The target is a DUF2218 domain-containing protein from Aurantimicrobium.

Target sequence: MSDFTLSEHADISIERPERYGKQLASHISHKTEVSEIEGGWQAKIRTGEGKILPQTETLVLEAQAHDEETLAIVKDVLEHHLRKFAAKLEPFDVHWEKTSEV

Starting antibody Fv, with heavy (HC) and light (LC) chains each numbered sequentially: VH: EVQLVESGAEVKKPGSSVKVSCKASGDTFSTRVFSWVRQAPGQGLEWMGGIFPGFGDTNYAQKFQGRVTITADESTSTAYMELSSLRSEDTAVYYCAREAKRDLETGRYIFALDVWGQGTTVTVSS VL: QSALTQPASVSGSLGQSVTISCTGSSSDIGGGGYVSWYQQHPGKAPNLMIYDTTRASGVSNRFSGSKSGNTASLTISGLQAEDEADYYCSSLDSSNNYVFGGGTKLTVL

This is the structural model for those sequences.
């Protein structure tokens, strides 16, 4: 539906990635449209999009938008809430990398 | 440089409401989290609640749940805190504060308030 | 009252060191709990000094933070007159909301 020009992802080593991914998706769904997709959840965040994709031992977050300001908001919504829910876990890194596109 | 400038002092009667503003400058308002913290005369700091303007979600301390409303206006980079059903015990200085962001060296998110407004004195008296 | 317990006051002489404690539950401070420290001079807004064990930007290396078990500590070495202030610890509670300690008045003798 949208041809986003900016895309980033973060692969996060975290315990119980599906449990925290589900908590994140559930929280976001109180404020915006969240739908299940293959491998996780997809959320509308402003004019951009976030994806929450639990793997076996990692949680993958994706952020997509048409401009840098919106992209920053999508990334921050996903990261801030995850870190808040997981605040008592051992520290974990969140490193956003650009997703290569054509 | 980031600055938080709050609205001026207020004198209110019991049972009324007060709405304090906090204008942020020098930063991206929508990507930061803002808190309200109050301090009664001679007392300690008391967190009231916060807002993430980019998403619009709020958190409130249980003590203030039902009496406090925190909002934000992205077009003016201004956060608001409204406290209703005022009592004399609500006489305090009300601070807005910005949550720090990720530590660039460690990648850890910082759950601390790094920039503070000057405070707004609210006096509730009959 | 706060879930974080601080002594009401501490004192130290110029040039000496002082340590201010902040004790909470294991969910607030212990394990991976996150503790911050604020300095407040009379009539002024609080100022972030320490987040976890890291000094905030521009804070003198005379200030250091540490944590052991359910107790976090702020240590101020080489006490100076301007260090006389109120000091607050802060963390996240079990609902991930901010909480503050009751505050400690530091007197420099």

All structures and binding changes here are computed predictions, not laboratory measurements.

## Step 1: HC Y109→N

HC Y109, in CDR-H3, rests against target H80 and R83. With Y109→N, the binder is predicted to bind more readily, and this design becomes the parent for further replacements. Asparagine gives up H80 but hydrogen-bonds to R83, while HC T31 and R102 gain contacts with target D76 and R83, respectively. Either the new bond or these wider adjustments could account for the gain.

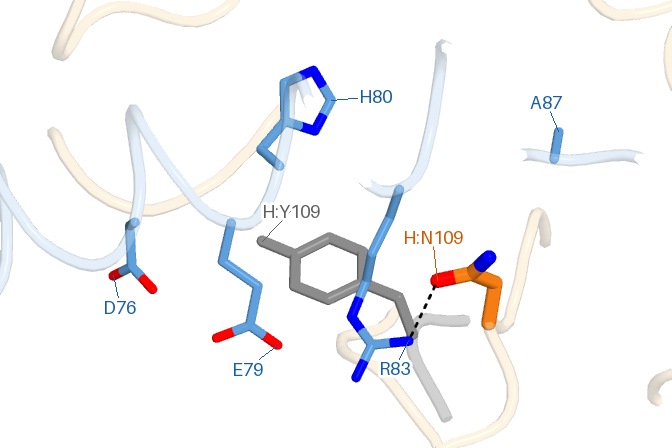
HC Y109→N, with the old side chain in gray, the new one in orange, and target D76, E79, H80, R83 and A87 in blue. Each close-up shows one of several predicted models, with close polar atoms joined by dashes; the text counts only contacts that most of the models share.

## Step 2: HC R102→E

HC R102, in CDR-H3, forms a salt bridge with target E79 and bonds to the target's V94 backbone, but lies against its positively charged R83. Predicted affinity after R102→E stands level with that of the parent, which is kept. Glutamate pairs with R83 but sits near E79, apparently exchanging one attraction and one repulsion for their opposites.

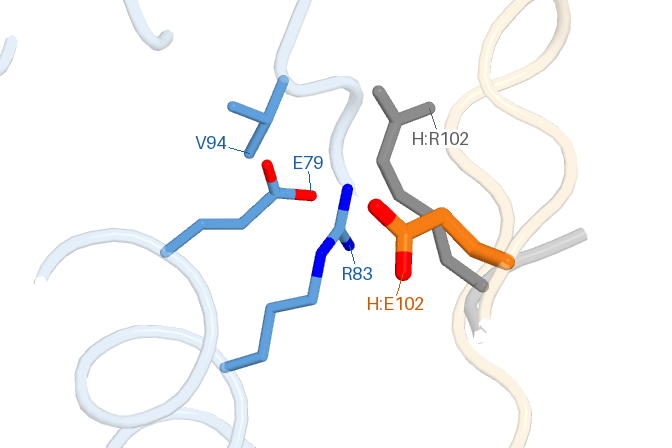
HC R102→E with target E79, R83 and V94.

## Step 3: HC T106→I

HC T106, in CDR-H3, only grazes target D93. Introduced into the parent, T106→I produces no net change in modelled binding and is set aside. Isoleucine finds no lasting partner, so its added hydrophobic surface probably goes unused.

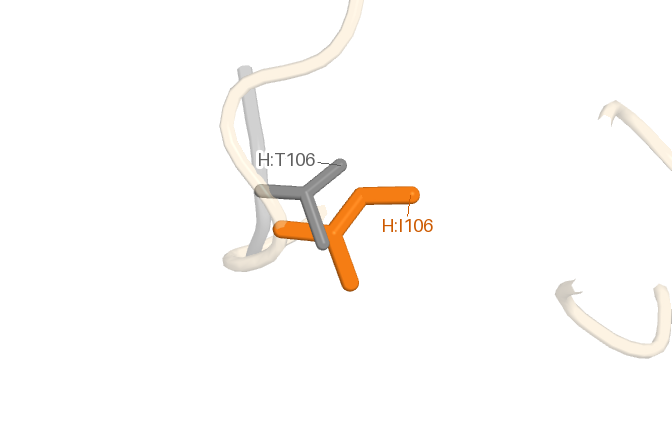
HC T106→I, with no target residue near enough to draw.

## Step 4: LC S27→R

LC S27, in CDR-L1, hydrogen-bonds through its backbone to target K88. Carrying S27→R, the binder is expected to bind as before, and serine stays. The same bond persists, as is plausible for an interaction that does not use the side chain.

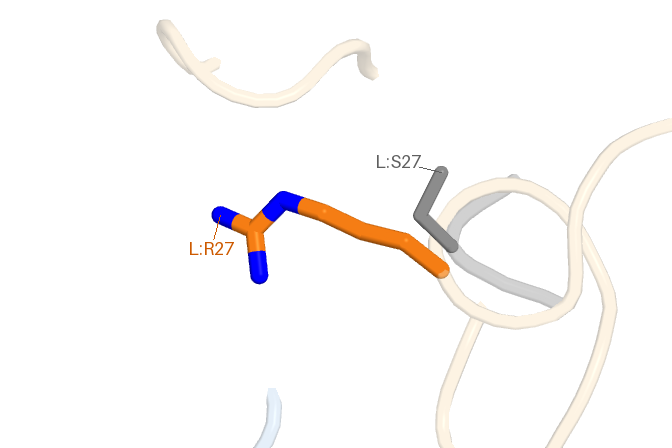
LC S27→R, with no target residue close enough to show.

## Step 5: HC F55→Y

HC F55, in CDR-H2, nestles among target I28, K31, V77 and H81. Computed affinity after F55→Y falls below that of the parent, so tyrosine is rejected. It keeps these contacts and adds a hydrogen bond to the I28 backbone. The bond may not repay the cost of fitting a longer, more polar side chain into a partly hydrophobic site.

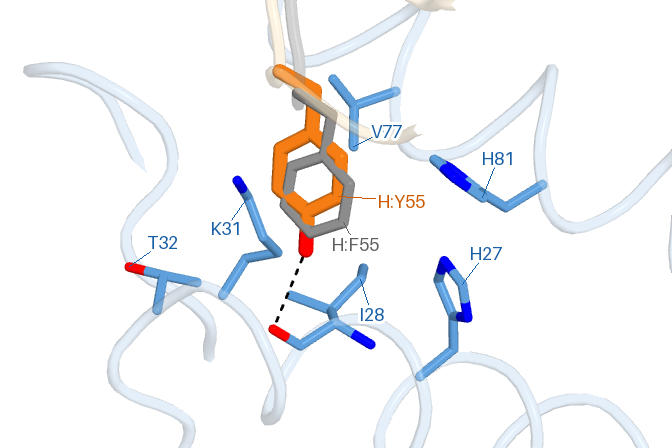
HC F55→Y among target H27, I28, K31, T32, V77 and H81.

## Step 6: HC F111→Y

HC F111, in CDR-H3, lies against target K84 and A87. In the parent, F111→Y produces a predicted loss in binding and is dropped. Tyrosine merely brushes target R83, while HC D57 loses its bond to target H27 and HC R102 its packing against R83. The hydroxyl seems to displace the ring and unsettle other contacts.

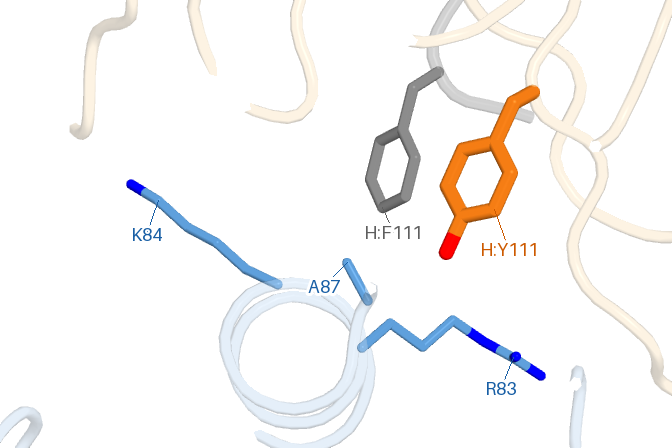
HC F111→Y beside target R83, K84 and A87.

## Step 7: LC L92→D

LC L92, in CDR-L3, makes glancing contact with target K88. With L92→D, the binder is predicted to bind less readily, so leucine remains. Aspartate skims target A87 without forming a salt bridge to K88, and HC V33 loses contact with target H80. An unpaired charge may be costly here, though such sparse contacts explain little.

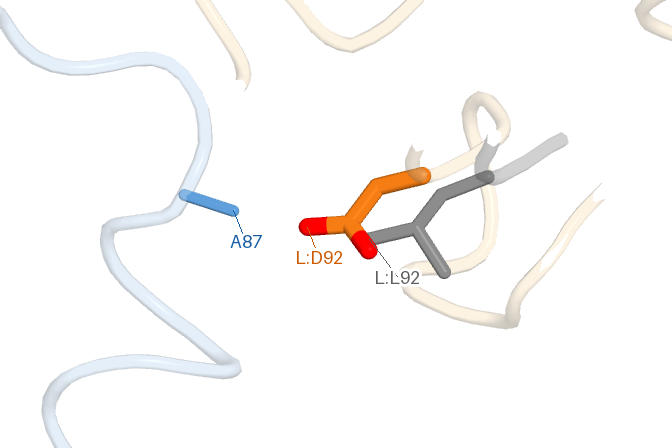
LC L92→D near target A87.

## Step 8: HC F55→L

The ring of HC F55 still contacts target I28, K31, V77 and H81. Modelled affinity after F55→L stands far above that of the parent, and the replacement is carried forward. Leucine keeps the same partners. HC D57 now also leans on target H27 and LC Y34 on target A87, although HC R102 loses its bond to target V94. Taken with the tyrosine result, this suggests that a compact, nonpolar side chain lets the loop settle better than an aromatic ring does.

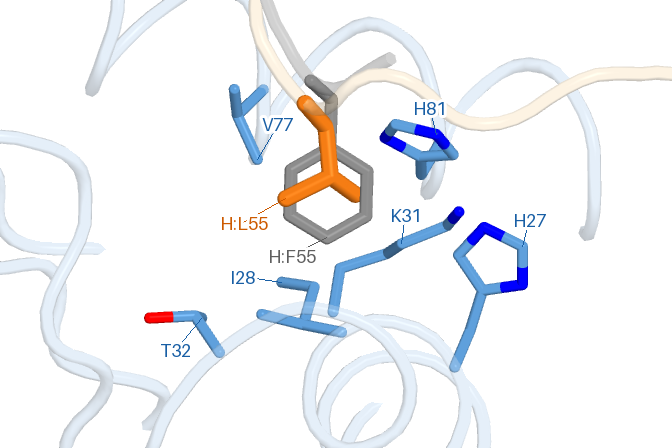
HC F55→L among target H27, I28, K31, T32, V77 and H81.

## Step 9: HC N109→S / LC S27→K

HC N109 touches and hydrogen-bonds to target R83, while the LC S27 backbone bonds to target K88. Introduced together, N109→S / S27→K produce no net change in predicted binding, and the parent stays. Both bonds survive, which may explain the tolerance, though serine no longer packs against R83 and LC Y34 leaves target A87.

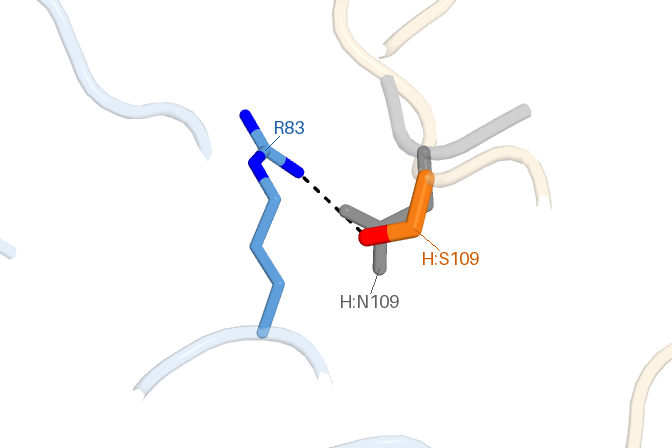
HC N109→S beside target R83.

## Step 10: HC F111→D

HC F111 covers target K84 and A87 in the parent. Given F111→D, the binder is predicted to bind far less readily, and phenylalanine is retained. Aspartate fails to engage the target consistently. HC N109 also loses its bond to target R83, and LC Y34 its contact with A87. Since tyrosine fares poorly too, this spot probably favors a nonpolar surface despite the positive charges nearby.

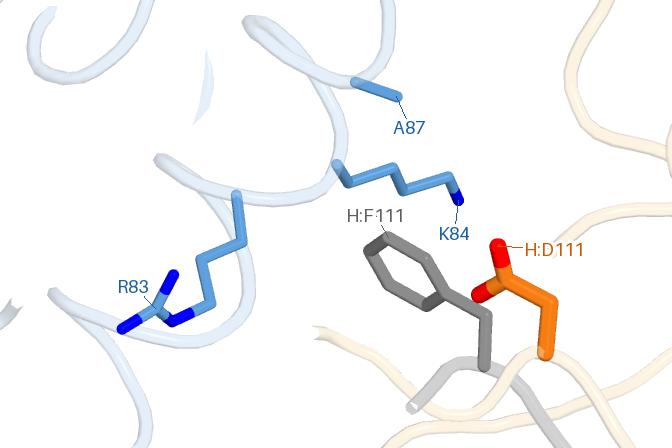
HC F111→D with target R83, K84 and A87.

## Step 11: LC N96→G

LC N96, in CDR-L3, sits against target K84 and hydrogen-bonds to its backbone. Computed affinity after N96→G is about level with that of the parent, so asparagine stays. Glycine keeps only a faint contact with K84, suggesting that the lost bond contributes little overall.

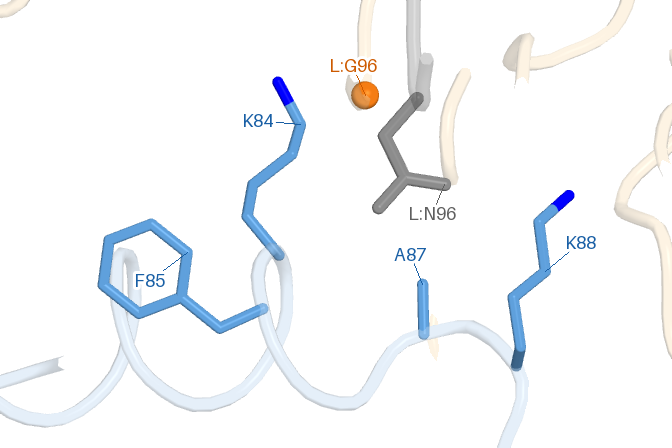
LC N96→G near target K84, F85, A87 and K88.

## Step 12: HC F52→Y / HC N109→S

HC F52, in CDR-H2, lies across target D76, V77, H80 and H81, and HC N109 bonds to target R83. Introduced into the parent, F52→Y / N109→S produce a predicted gain in binding, and both are carried forward. Tyrosine preserves the ring's contacts and adds hydrogen bonds to the D76 side chain and the D76 and V77 backbones. Serine scarcely reaches R83. Elsewhere, HC R108 meets target P91, while HC V33 and LC Y34 part from target H80 and A87. The tyrosine's bonds are a plausible source of the gain, but neither replacement is tested alone.

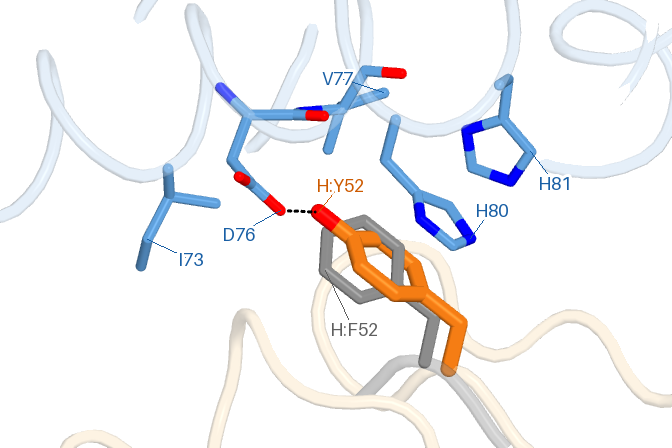
HC F52→Y with target I73, D76, V77, H80 and H81.

## Step 13: HC S109→Y

HC S109 has only marginal contact with target R83. With S109→Y restoring the starting residue, the binder is expected to bind as before, and serine is kept. Tyrosine again rests on target H80 and R83. The benefit of removing it in step 1 may therefore depend on the surrounding design.

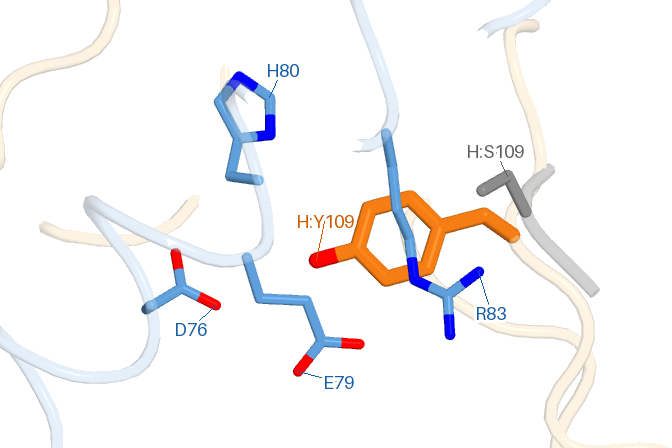
HC S109→Y beside target D76, E79, H80 and R83.

## Step 14: HC R108→I

HC R108, in CDR-H3, leans against target P91. Predicted affinity after R108→I stands level with that of the parent, which is unchanged. Isoleucine contacts the same proline, so the arginine's charge appears unnecessary here.

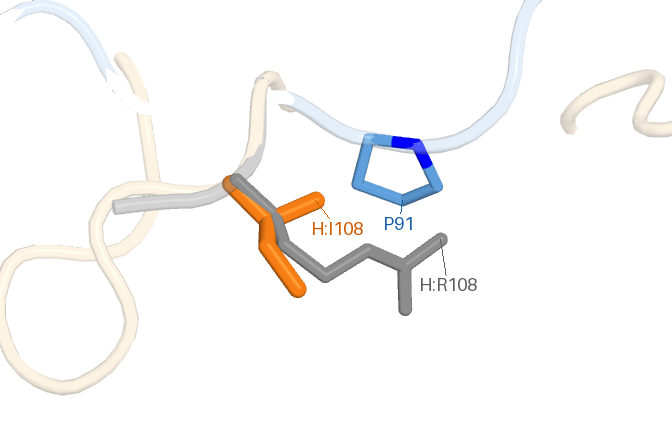
HC R108→I next to target P91.

## Step 15: HC S109→E / LC L92→Q

HC S109 and LC L92 lightly brush target R83 and K88, respectively. Together, S109→E / L92→Q produce no net change in computed binding and are not adopted. Glutamate forms a salt bridge with R83, while glutamine has no regular partner. Meanwhile, HC Y52 loses packing against target D76, HC R102 its salt bridge to target E79, and LC N96 its bond to target K84. These losses may cancel the new attraction.

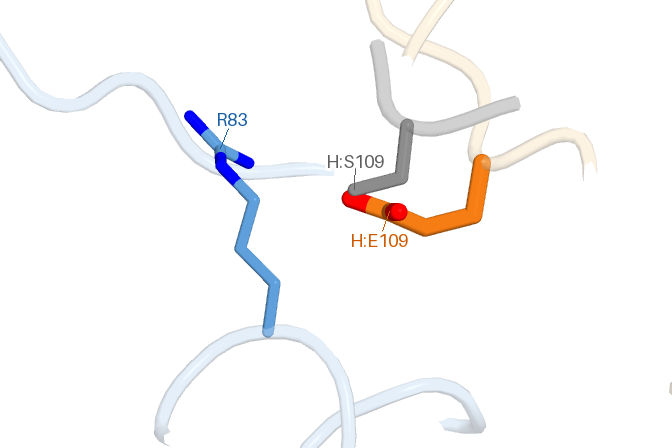
HC S109→E beside target R83.

## Step 16: HC D57→Y

HC D57, in CDR-H2, hydrogen-bonds to target H27 and H81 and nestles against both, as well as target K31. With D57→Y, the binder is predicted to bind less readily, so aspartate stays. Tyrosine bonds to target H27 and H30 and still touches K31, but loses H81. The short, acidic side chain is probably better suited to bridging H27 and H81.

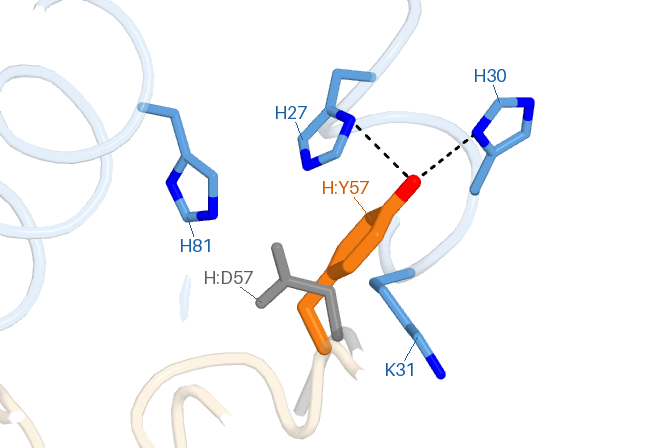
HC D57→Y among target H27, H30, K31 and H81.

## What the target wants

The best design comes from step 12 and carries HC F52→Y / HC F55→L / HC Y109→S. It is predicted to bind far better than the starting design, and its interface is modelled with confidence.

Final sequences: VH: EVQLVESGAEVKKPGSSVKVSCKASGDTFSTRVFSWVRQAPGQGLEWMGGIYPGLGDTNYAQKFQGRVTITADESTSTAYMELSSLRSEDTAVYYCAREAKRDLETGRSIFALDVWGQGTTVTVSS VL: QSALTQPASVSGSLGQSVTISCTGSSSDIGGGGYVSWYQQHPGKAPNLMIYDTTRASGVSNRFSGSKSGNTASLTISGLQAEDEADYYCSSLDSSNNYVFGGGTKLTVL

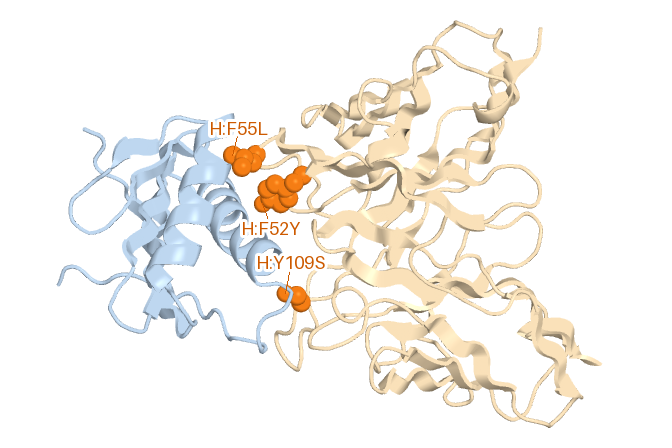
The whole final complex, with the target in pale blue, the binder in pale orange, and side chains that differ from the start as orange spheres.

The predictions favor a close fit between CDR-H2 and the target's helices. HC 55 does best with compact, hydrophobic leucine against target I28, K31, V77 and H81. Aspartate suits HC 57, between target H27 and H81. At HC 52, the favored design has a tyrosine that combines ring packing with hydrogen bonds to target D76 and V77, though its separate contribution is uncertain. In CDR-H3, HC 111 favors a nonpolar phenylalanine against target K84 and A87.

Modelled salt bridges also link HC E74, E99 and K101 to target R46, K84 and D76, respectively, but their importance is untested. HC 102, 106 and 108 and LC 27 and 96 tolerate the replacements tried, as does HC 109 in the later designs.

The predictions argue against aromatic bulk at HC 55, tyrosine at HC 57, a hydroxyl or negative charge at HC 111, and aspartate at LC 92. An extra hydrogen bond or salt bridge does not guarantee better predicted binding, so weigh each against the fit and contacts it may disturb.